# Mutational analysis of a minibinder against a dehydrogenase

The starting design is a 63-residue, three-helix minibinder that rests mainly its second and third helices against a helical surface of a dehydrogenase. The target sequence may represent a single domain of the enzyme.

Target sequence: MSDMDILAIASLSPNEREAKMGQLFQQLMPLSESEQVAALHNLIKEMAEKANDEQYKNLCLTNLKLAAALPDEELKRFLAVRMKASGELPKNLAERDLNLMQESLGEVDAQIRDKITRNMQ

Starting binder: MKDLKELEKMLEEMRKHNGGKSPFVEYLYEQVKEAIENGDELSEYIVKMVEFLYKEFKKIKDR

The two are predicted to dock like this:
């Protein structure tokens, strides 16, 4: 899978960022689970190493919005893949991802948060 | 620091409620079971994720 410049995406306007990340979702969904984990691992690693907190949260908030638009079964699978990809990072990067994702989950609209959390369970 | 057996019980409770059908919960459960079997420490990432998820689960159950 060709690498996307995640930091360039973080710098786009909210609407452009959402459109670009939506394209990434479309490229990701037909891949096997192991390919999805590998692709997300690389993207999250770059975010955790290079993005400032504002860029990181902007990406997380957009990701949560797009993920919430998935049908429940696809969302459950995406959430598991996303967690696995982050958990395989070096400890400091995985901790940064966890903290900023949890902050973002607390900041999204209640409908988004509810859909995400019920599909984690 | 939470005991691995306590985390396992939290996940078993959630698994009973969802019938084993959450890939997210199943992944966490496998990580905890592997740590118990191997005598390894569980990563803080997994510990915090289990604790977060159980807190959310308890909100629903307490209604």
């Amino acid at each position: 899978m060709s690498d996307m410049d995640i930091l360039a995406i973080a710098s786009l306007s909210p609407n452009e960022r959402e459109a670009k990340m939506g394209q990434l979702f479309q490229q990701l969904m037909p891949l096997s689970e192991s390919e999805q984990v590998a692709a997300l691992h690389n993207l999250i690693k770059e975010m955790a190493e290079k993005a400032n907190d504002e860029q990181y949260k902007n990406l997380c908030l957009t990701n949560l919005k797009l993920a919430a638009a998935l049908p429940d079964e696809e969302l459950k699978r995406f959430l598991a893949v996303r967690m696995k990809a982050s958990g395989e990072l070096p400890k400091n990067l995985a901790e940064r991802d966890l903290n900023l994702m949890q902050e973002s989950l607390g900041e999204v609209d209640a409908q988004i948060r509810d859909k995400i959390t019920r599909n984690m369970q | 620091m939470k005991d691995l057996k306590e985390l396992e019980k939290m996940l078993e409770e959630m698994r009973k409620h969802n019938g084993g059908k959450s890939p997210f919960v199943e992944y966490l459960y496998e990580q905890v079971k592997e740590a118990i079997e191997n005598g390894d420490e569980l990563s803080e990432y997994i510990v915090k994720m289990v604790e977060f998820l159980y807190k959310e689960f308890k909100k629903i159950k307490d209604r």

Binder residues F24, Y27 and L28 gather around target M83. Along helix 3, Y45 lies against target M83 through L98, K48 touches L98, and F52 and L53 meet M120. Binder N18, S22 and V25 engage the target's last residue, Q121. Throughout, positions above 63 belong to the target.

All structures and binding effects described here are computed predictions, and none has been measured. Each variant is made from and compared with the reference, meaning the best design up to that point.

## N18E/E44Y

Binder N18 hydrogen-bonds to the backbone of target Q121, while E44 sits near the like-charged E95. The variant is far inferior by the score, and it cannot be placed reliably on the target. Any relief of repulsion at position 44 appears to be outweighed, perhaps by an unfavorable acid near the target's C-terminus.

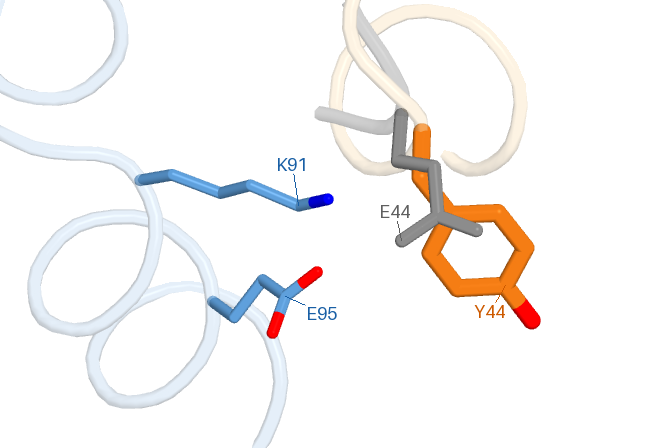
E44Y overlaid on the reference pose near target K91 and E95, with the old side chain gray, the new one orange and target residues blue. Only one of the repeated predictions is pictured each time, with dashes for its possible hydrogen bonds; the text follows the consensus of the predictions, so the two can differ.

## F24K/E44D

F24 lies against target L79, M83 and M120, and E44 neighbors E95. By the score, this pair is far inferior. No dependable binding mode emerges. A charged lysine probably suits this hydrophobic patch poorly, while aspartate retains the negative charge at position 44.

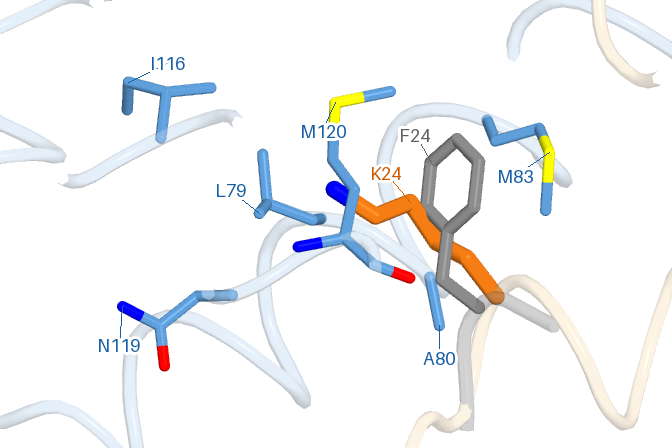
F24K overlaid on the reference pose beside target L79, A80, M83 and M120.

## Y45W/F57W

Y45 contacts target M83, S86, G87, A94 and L98 and hydrogen-bonds to the M83 backbone; F57 only grazes Q121. The double tryptophan variant is inferior by the score, with an uncertain pose. An indole may be too bulky for the site around Y45, although the two mutations are not separated.

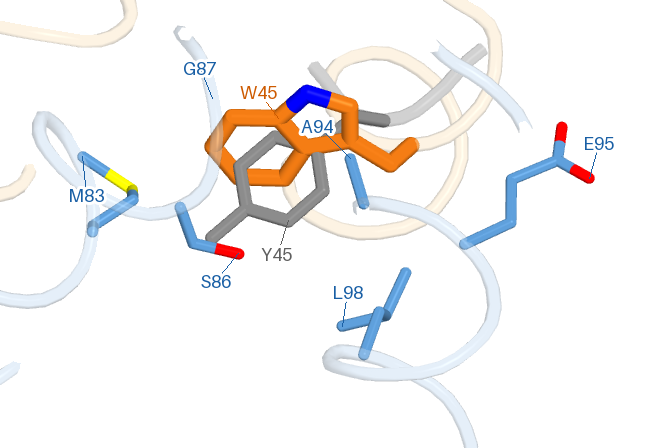
Y45W among target M83, S86, G87, A94 and L98.

## F52D/F57S

Two phenylalanines become polar: F52, which rests on target L105 and M120, and F57, at the fringe of Q121. The result is far inferior by the score and lacks a reliable pose. Burying a carboxylate between leucine and methionine would be costly, which may explain the loss.

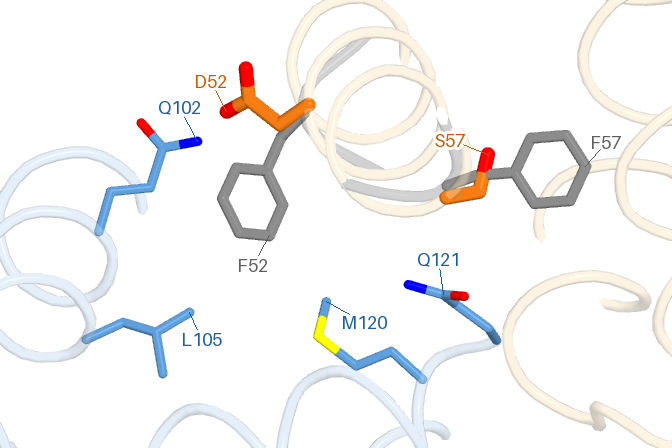
F52D/F57S overlaid on the reference pose near target Q102, L105, M120 and Q121.

## F52H/I60L

Histidine replaces F52 against target L105 and M120, and leucine replaces I60, which scarcely reaches Q121. The score rates this variant inferior. Its placement is unresolved, but a smaller, more polar ring plausibly covers these nonpolar side chains less well.

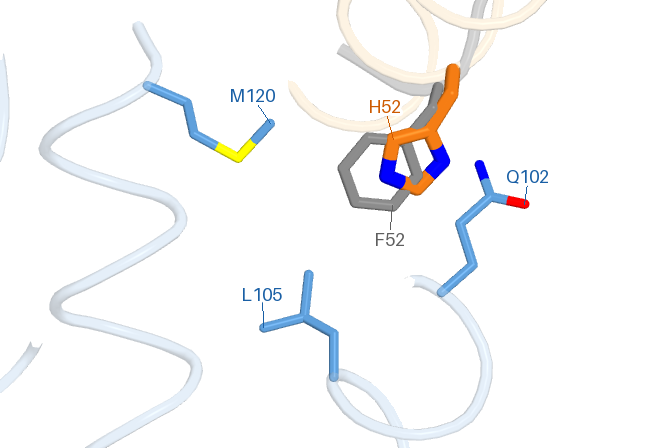
F52H with target Q102, L105 and M120.

## K48L/L53Y

K48 lies along target L98, and L53 touches M120. This combination is far inferior by the score, and its contacts cannot be assigned with confidence. Tyrosine may crowd M120, or position 48 may need a long side chain with a polar tip.

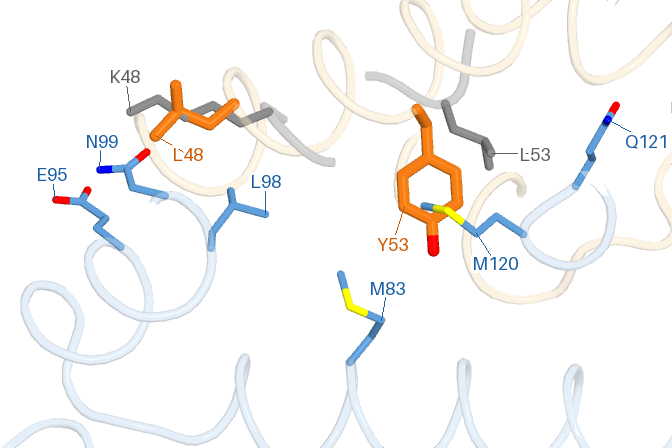
K48L/L53Y near target M83, L98, N99 and M120.

## N18D/L28N

N18 bonds to the backbone of target Q121, and L28 contacts M83. The variant proves far inferior by the score, with no well-defined complex. Both mutations offer possible causes: aspartate lacks the amide's hydrogen-bond donor, and asparagine puts a polar group in a hydrophobic cluster.

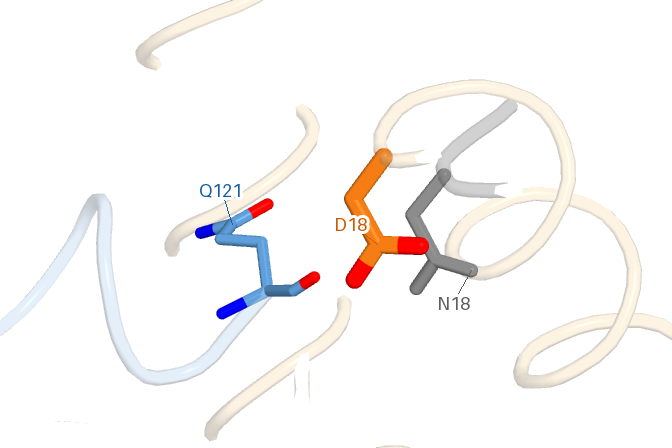
N18D beside target Q121.

## Y45R/F52M

These mutations replace the ring lying over target M83, G87 and A94 and the ring on L105 and M120. By the score, the variant is inferior. The pose is doubtful, and flexible chains may fill these sites less well than flat aromatic rings.

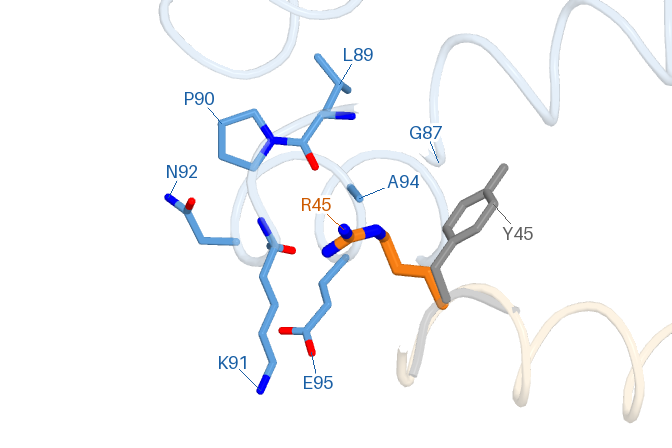
Y45R overlaid on the reference pose near target G87, K91, A94 and E95.

## Y45F

This mutation removes only the hydroxyl of Y45, the residue hydrogen-bonded to the backbone of target M83. The variant is comparable by the score, so the starting design remains the reference. F45 loses the bond but still contacts M83, S86, G87, A94 and L98, suggesting that the ring supplies most of this position's value.

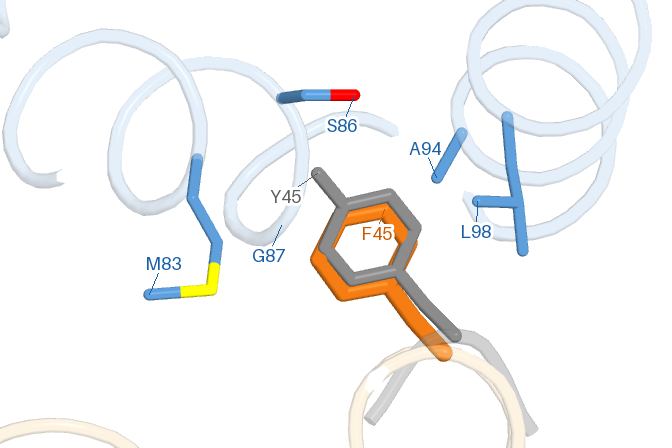
Y45F among target M83, S86, G87, A94 and L98.

## L53A

L53, which meets target M120 from helix 3, is shortened to alanine. The variant is superior by the score and becomes the reference. A53 hardly reaches M120, but binder M14 and F57 now settle against Q121. S22 loses its contacts with M120 and Q121, and E44 is no longer close to E95. The smaller side chain probably lets the target's C-terminus sit differently against the binder.

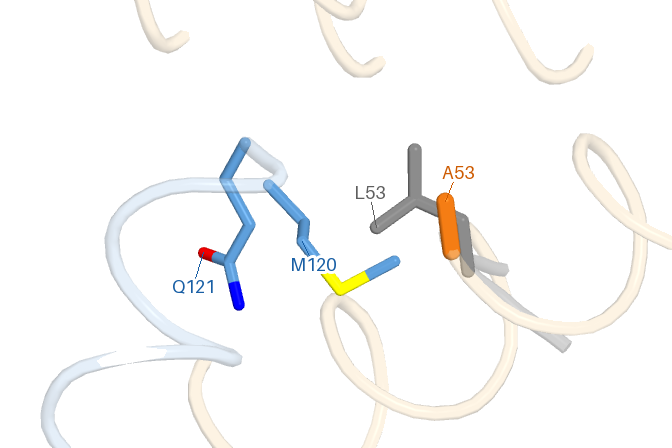
L53A beside target M120 and Q121.

## F24M/K48R

F24 contacts target L79, M83 and M120, while K48 touches L98. The pair is superior by the score, and both mutations are carried forward with L53A. M24 lies against A80, M83 and M120. R48 keeps L98 and adds hydrogen bonds to N99 and Q102, and Y45 recovers its bond to the M83 backbone. The gain could reflect arginine's polar reach, methionine's adaptable shape, or both.

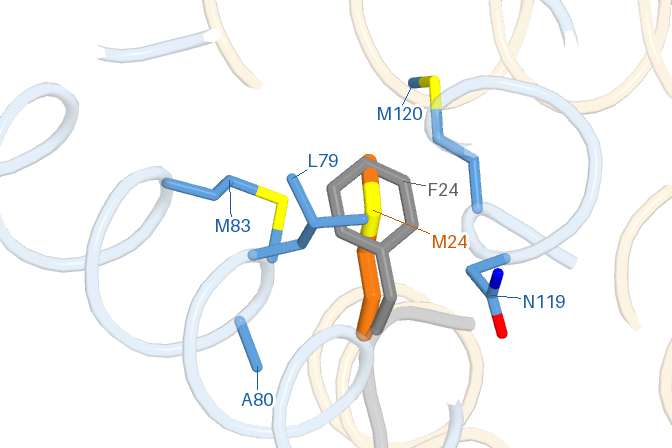
F24M with target L79, A80, M83 and M120.

## E56N/I60S

In the new reference, E56 rests against target T117 and I60 against Q121. The score is essentially unchanged, and neither mutation is kept. N56 still touches T117, while S60 hydrogen-bonds to Q121, so a polar contact may roughly compensate for the lost packing.

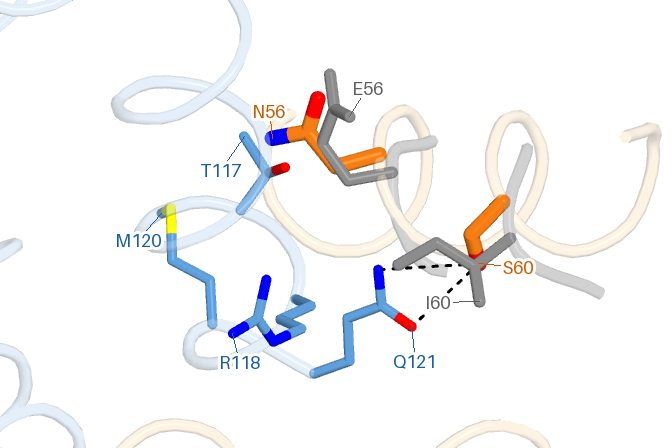
E56N/I60S near target T117, R118, M120 and Q121.

## F57M

F57 lies against target Q121 and also bonds to it through the binder backbone. Methionine is on a par by the score and is not adopted. Both interactions persist, and binder I60 gains a contact with R118. An aromatic ring seems unnecessary here.

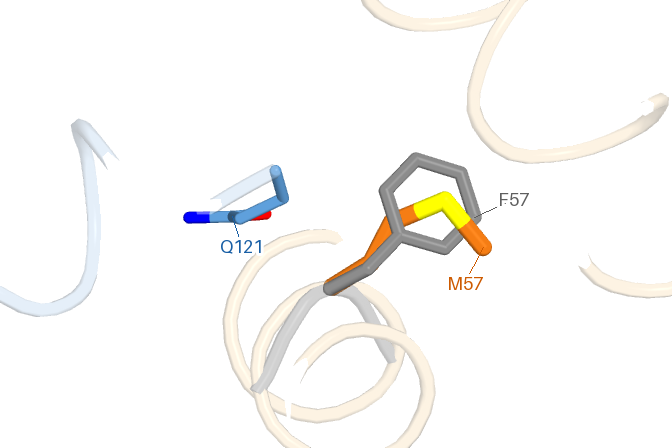
F57M beside target Q121.

## H17F/I60L

H17, in helix 1, has no persistent target contact, and I60 touches target Q121. By the score this variant is superior, and it becomes the reference. F17 reaches Q121, while L60 contacts both R118 and Q121. N18 gains a hydrogen bond to Q121, and S22 regains its original contacts, although the V25 contact with Q121 and the R48 bond to Q102 are lost. Closer enclosure of the target's terminus is a likely explanation, with neither mutation tested alone.

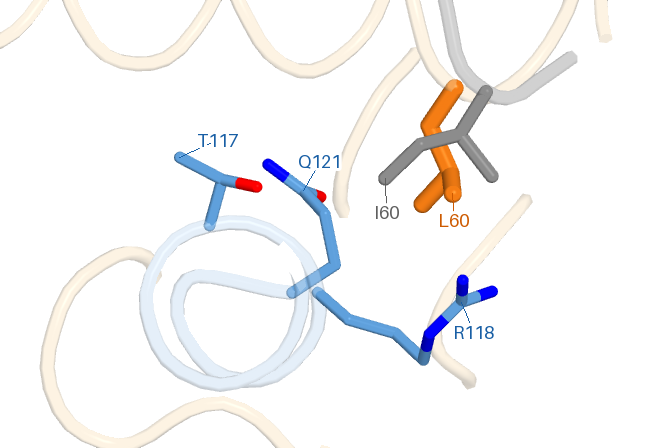
I60L with target T117, R118 and Q121.

## N18S/F57M

N18 and F57 both touch target Q121, and N18 also hydrogen-bonds to it. The variant is about equivalent by the score, leaving the reference in place. S18 and M57 retain packing on Q121, but the bond from position 18 disappears, as do the M14 contact with Q121 and the E56 contact with M120. A new bond from the A53 backbone to Q121 may offset these losses.

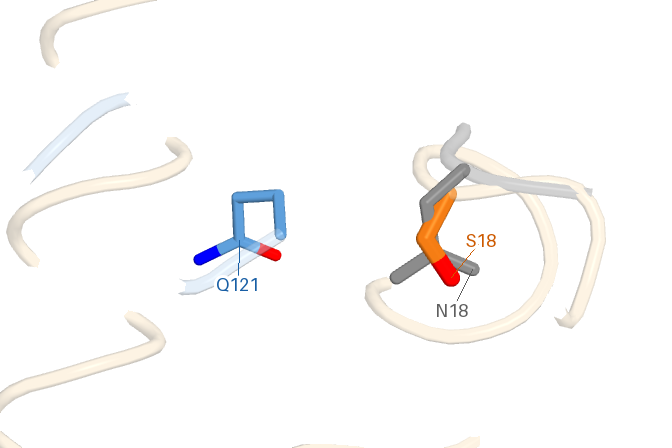
N18S beside target Q121.

## G20K/F57M

G20 lies in the loop after helix 1 without a stable target contact, and F57 adjoins target Q121. This pair is inferior by the score. K20 finds no lasting partner, and M57 still touches Q121. The N18 bond shifts to the Q121 backbone, V25 gains a Q121 contact as M14 loses one, and S22 loses its bond to M120. Since F57M is tolerated in other variants, a loop disturbed by the loss of glycine is the likelier cause.

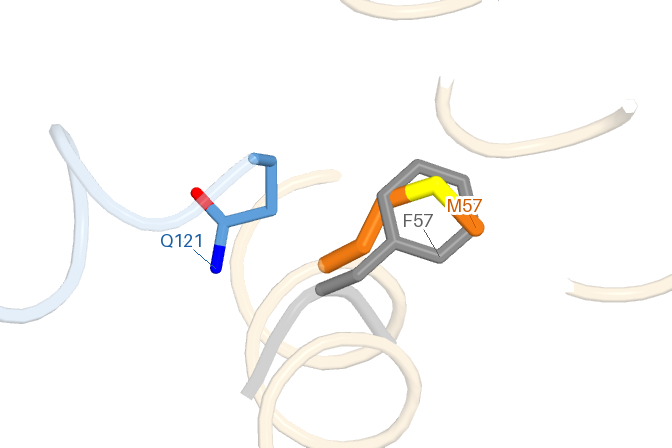
F57M next to target Q121.

## N18S

Serine alone now replaces N18, which touches and hydrogen-bonds to target Q121. The score shows no clear difference, and N18 is retained. S18 only brushes Q121, but V25 packing and an A53 backbone bond to that residue appear. Neighboring groups seem able to compensate for a small, neutral replacement.

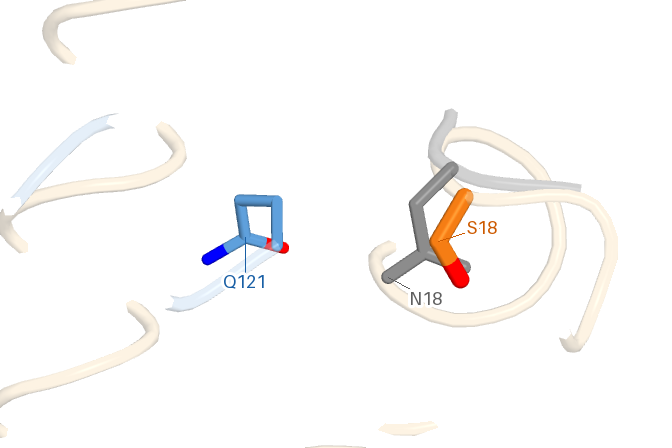
N18S with target Q121.

## S22T/E56A

Loop residue S22 bonds to the backbone of target M120 and touches Q121; E56 lies against T117 and M120. The variant is far inferior by the score. T22 keeps the bond and contacts K76, M120 and Q121, while A56 retains only T117. F17 and N18 both lose their hold on Q121. The added methyl may displace the target's terminus from helix 1, although the shortening of E56 could also contribute.

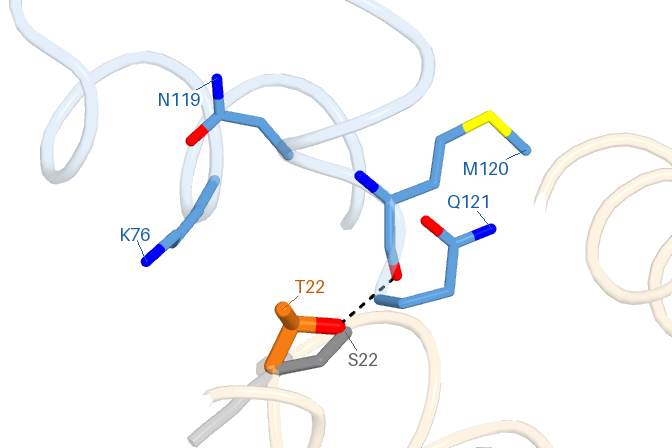
S22T among target K76, N119, M120 and Q121.

## H17F/F24M/K48R/L53A/I60L

The best design overall combines these five mutations. It is far superior to the starting design by the score, and its interface is predicted with confidence.

Final binder: MKDLKELEKMLEEMRKFNGGKSPMVEYLYEQVKEAIENGDELSEYIVRMVEFAYKEFKKLKDR

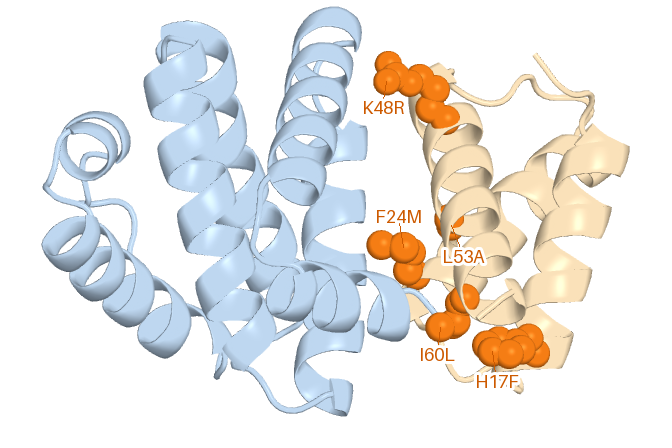
The final complex, with the target pale blue, the binder pale orange and the mutated side chains as orange spheres.

The predictions favor a hydrophobic center covering target M83, L98, L105 and M120. Binder position 45 suits tyrosine or phenylalanine, position 52 phenylalanine, and position 24 methionine or phenylalanine, with Y27, L28 and M49 completing the cluster around M83. Position 53 does better with alanine than with leucine, the only improvement traced to a single mutation.

Around this center, the favored design places R48 on target L98 and N99, and has modelled salt bridges from E44 to target K91 and from R63 to target D114. It surrounds target Q121 with nonpolar side chains at positions 14, 17, 57 and 60 and a neutral polar residue at 18, while S22 bonds to the M120 backbone. This rim accepts some variation, including serine at 18, methionine at 57 and the E56N/I60S pair.

The predictions disfavor variants with charged or polar residues at 24, 28 or 52, acids at 18, tryptophan or arginine at 45, tyrosine at 53, or loop changes at G20 and S22. Each of these was tested alongside a second mutation, so the individual penalties remain inferences.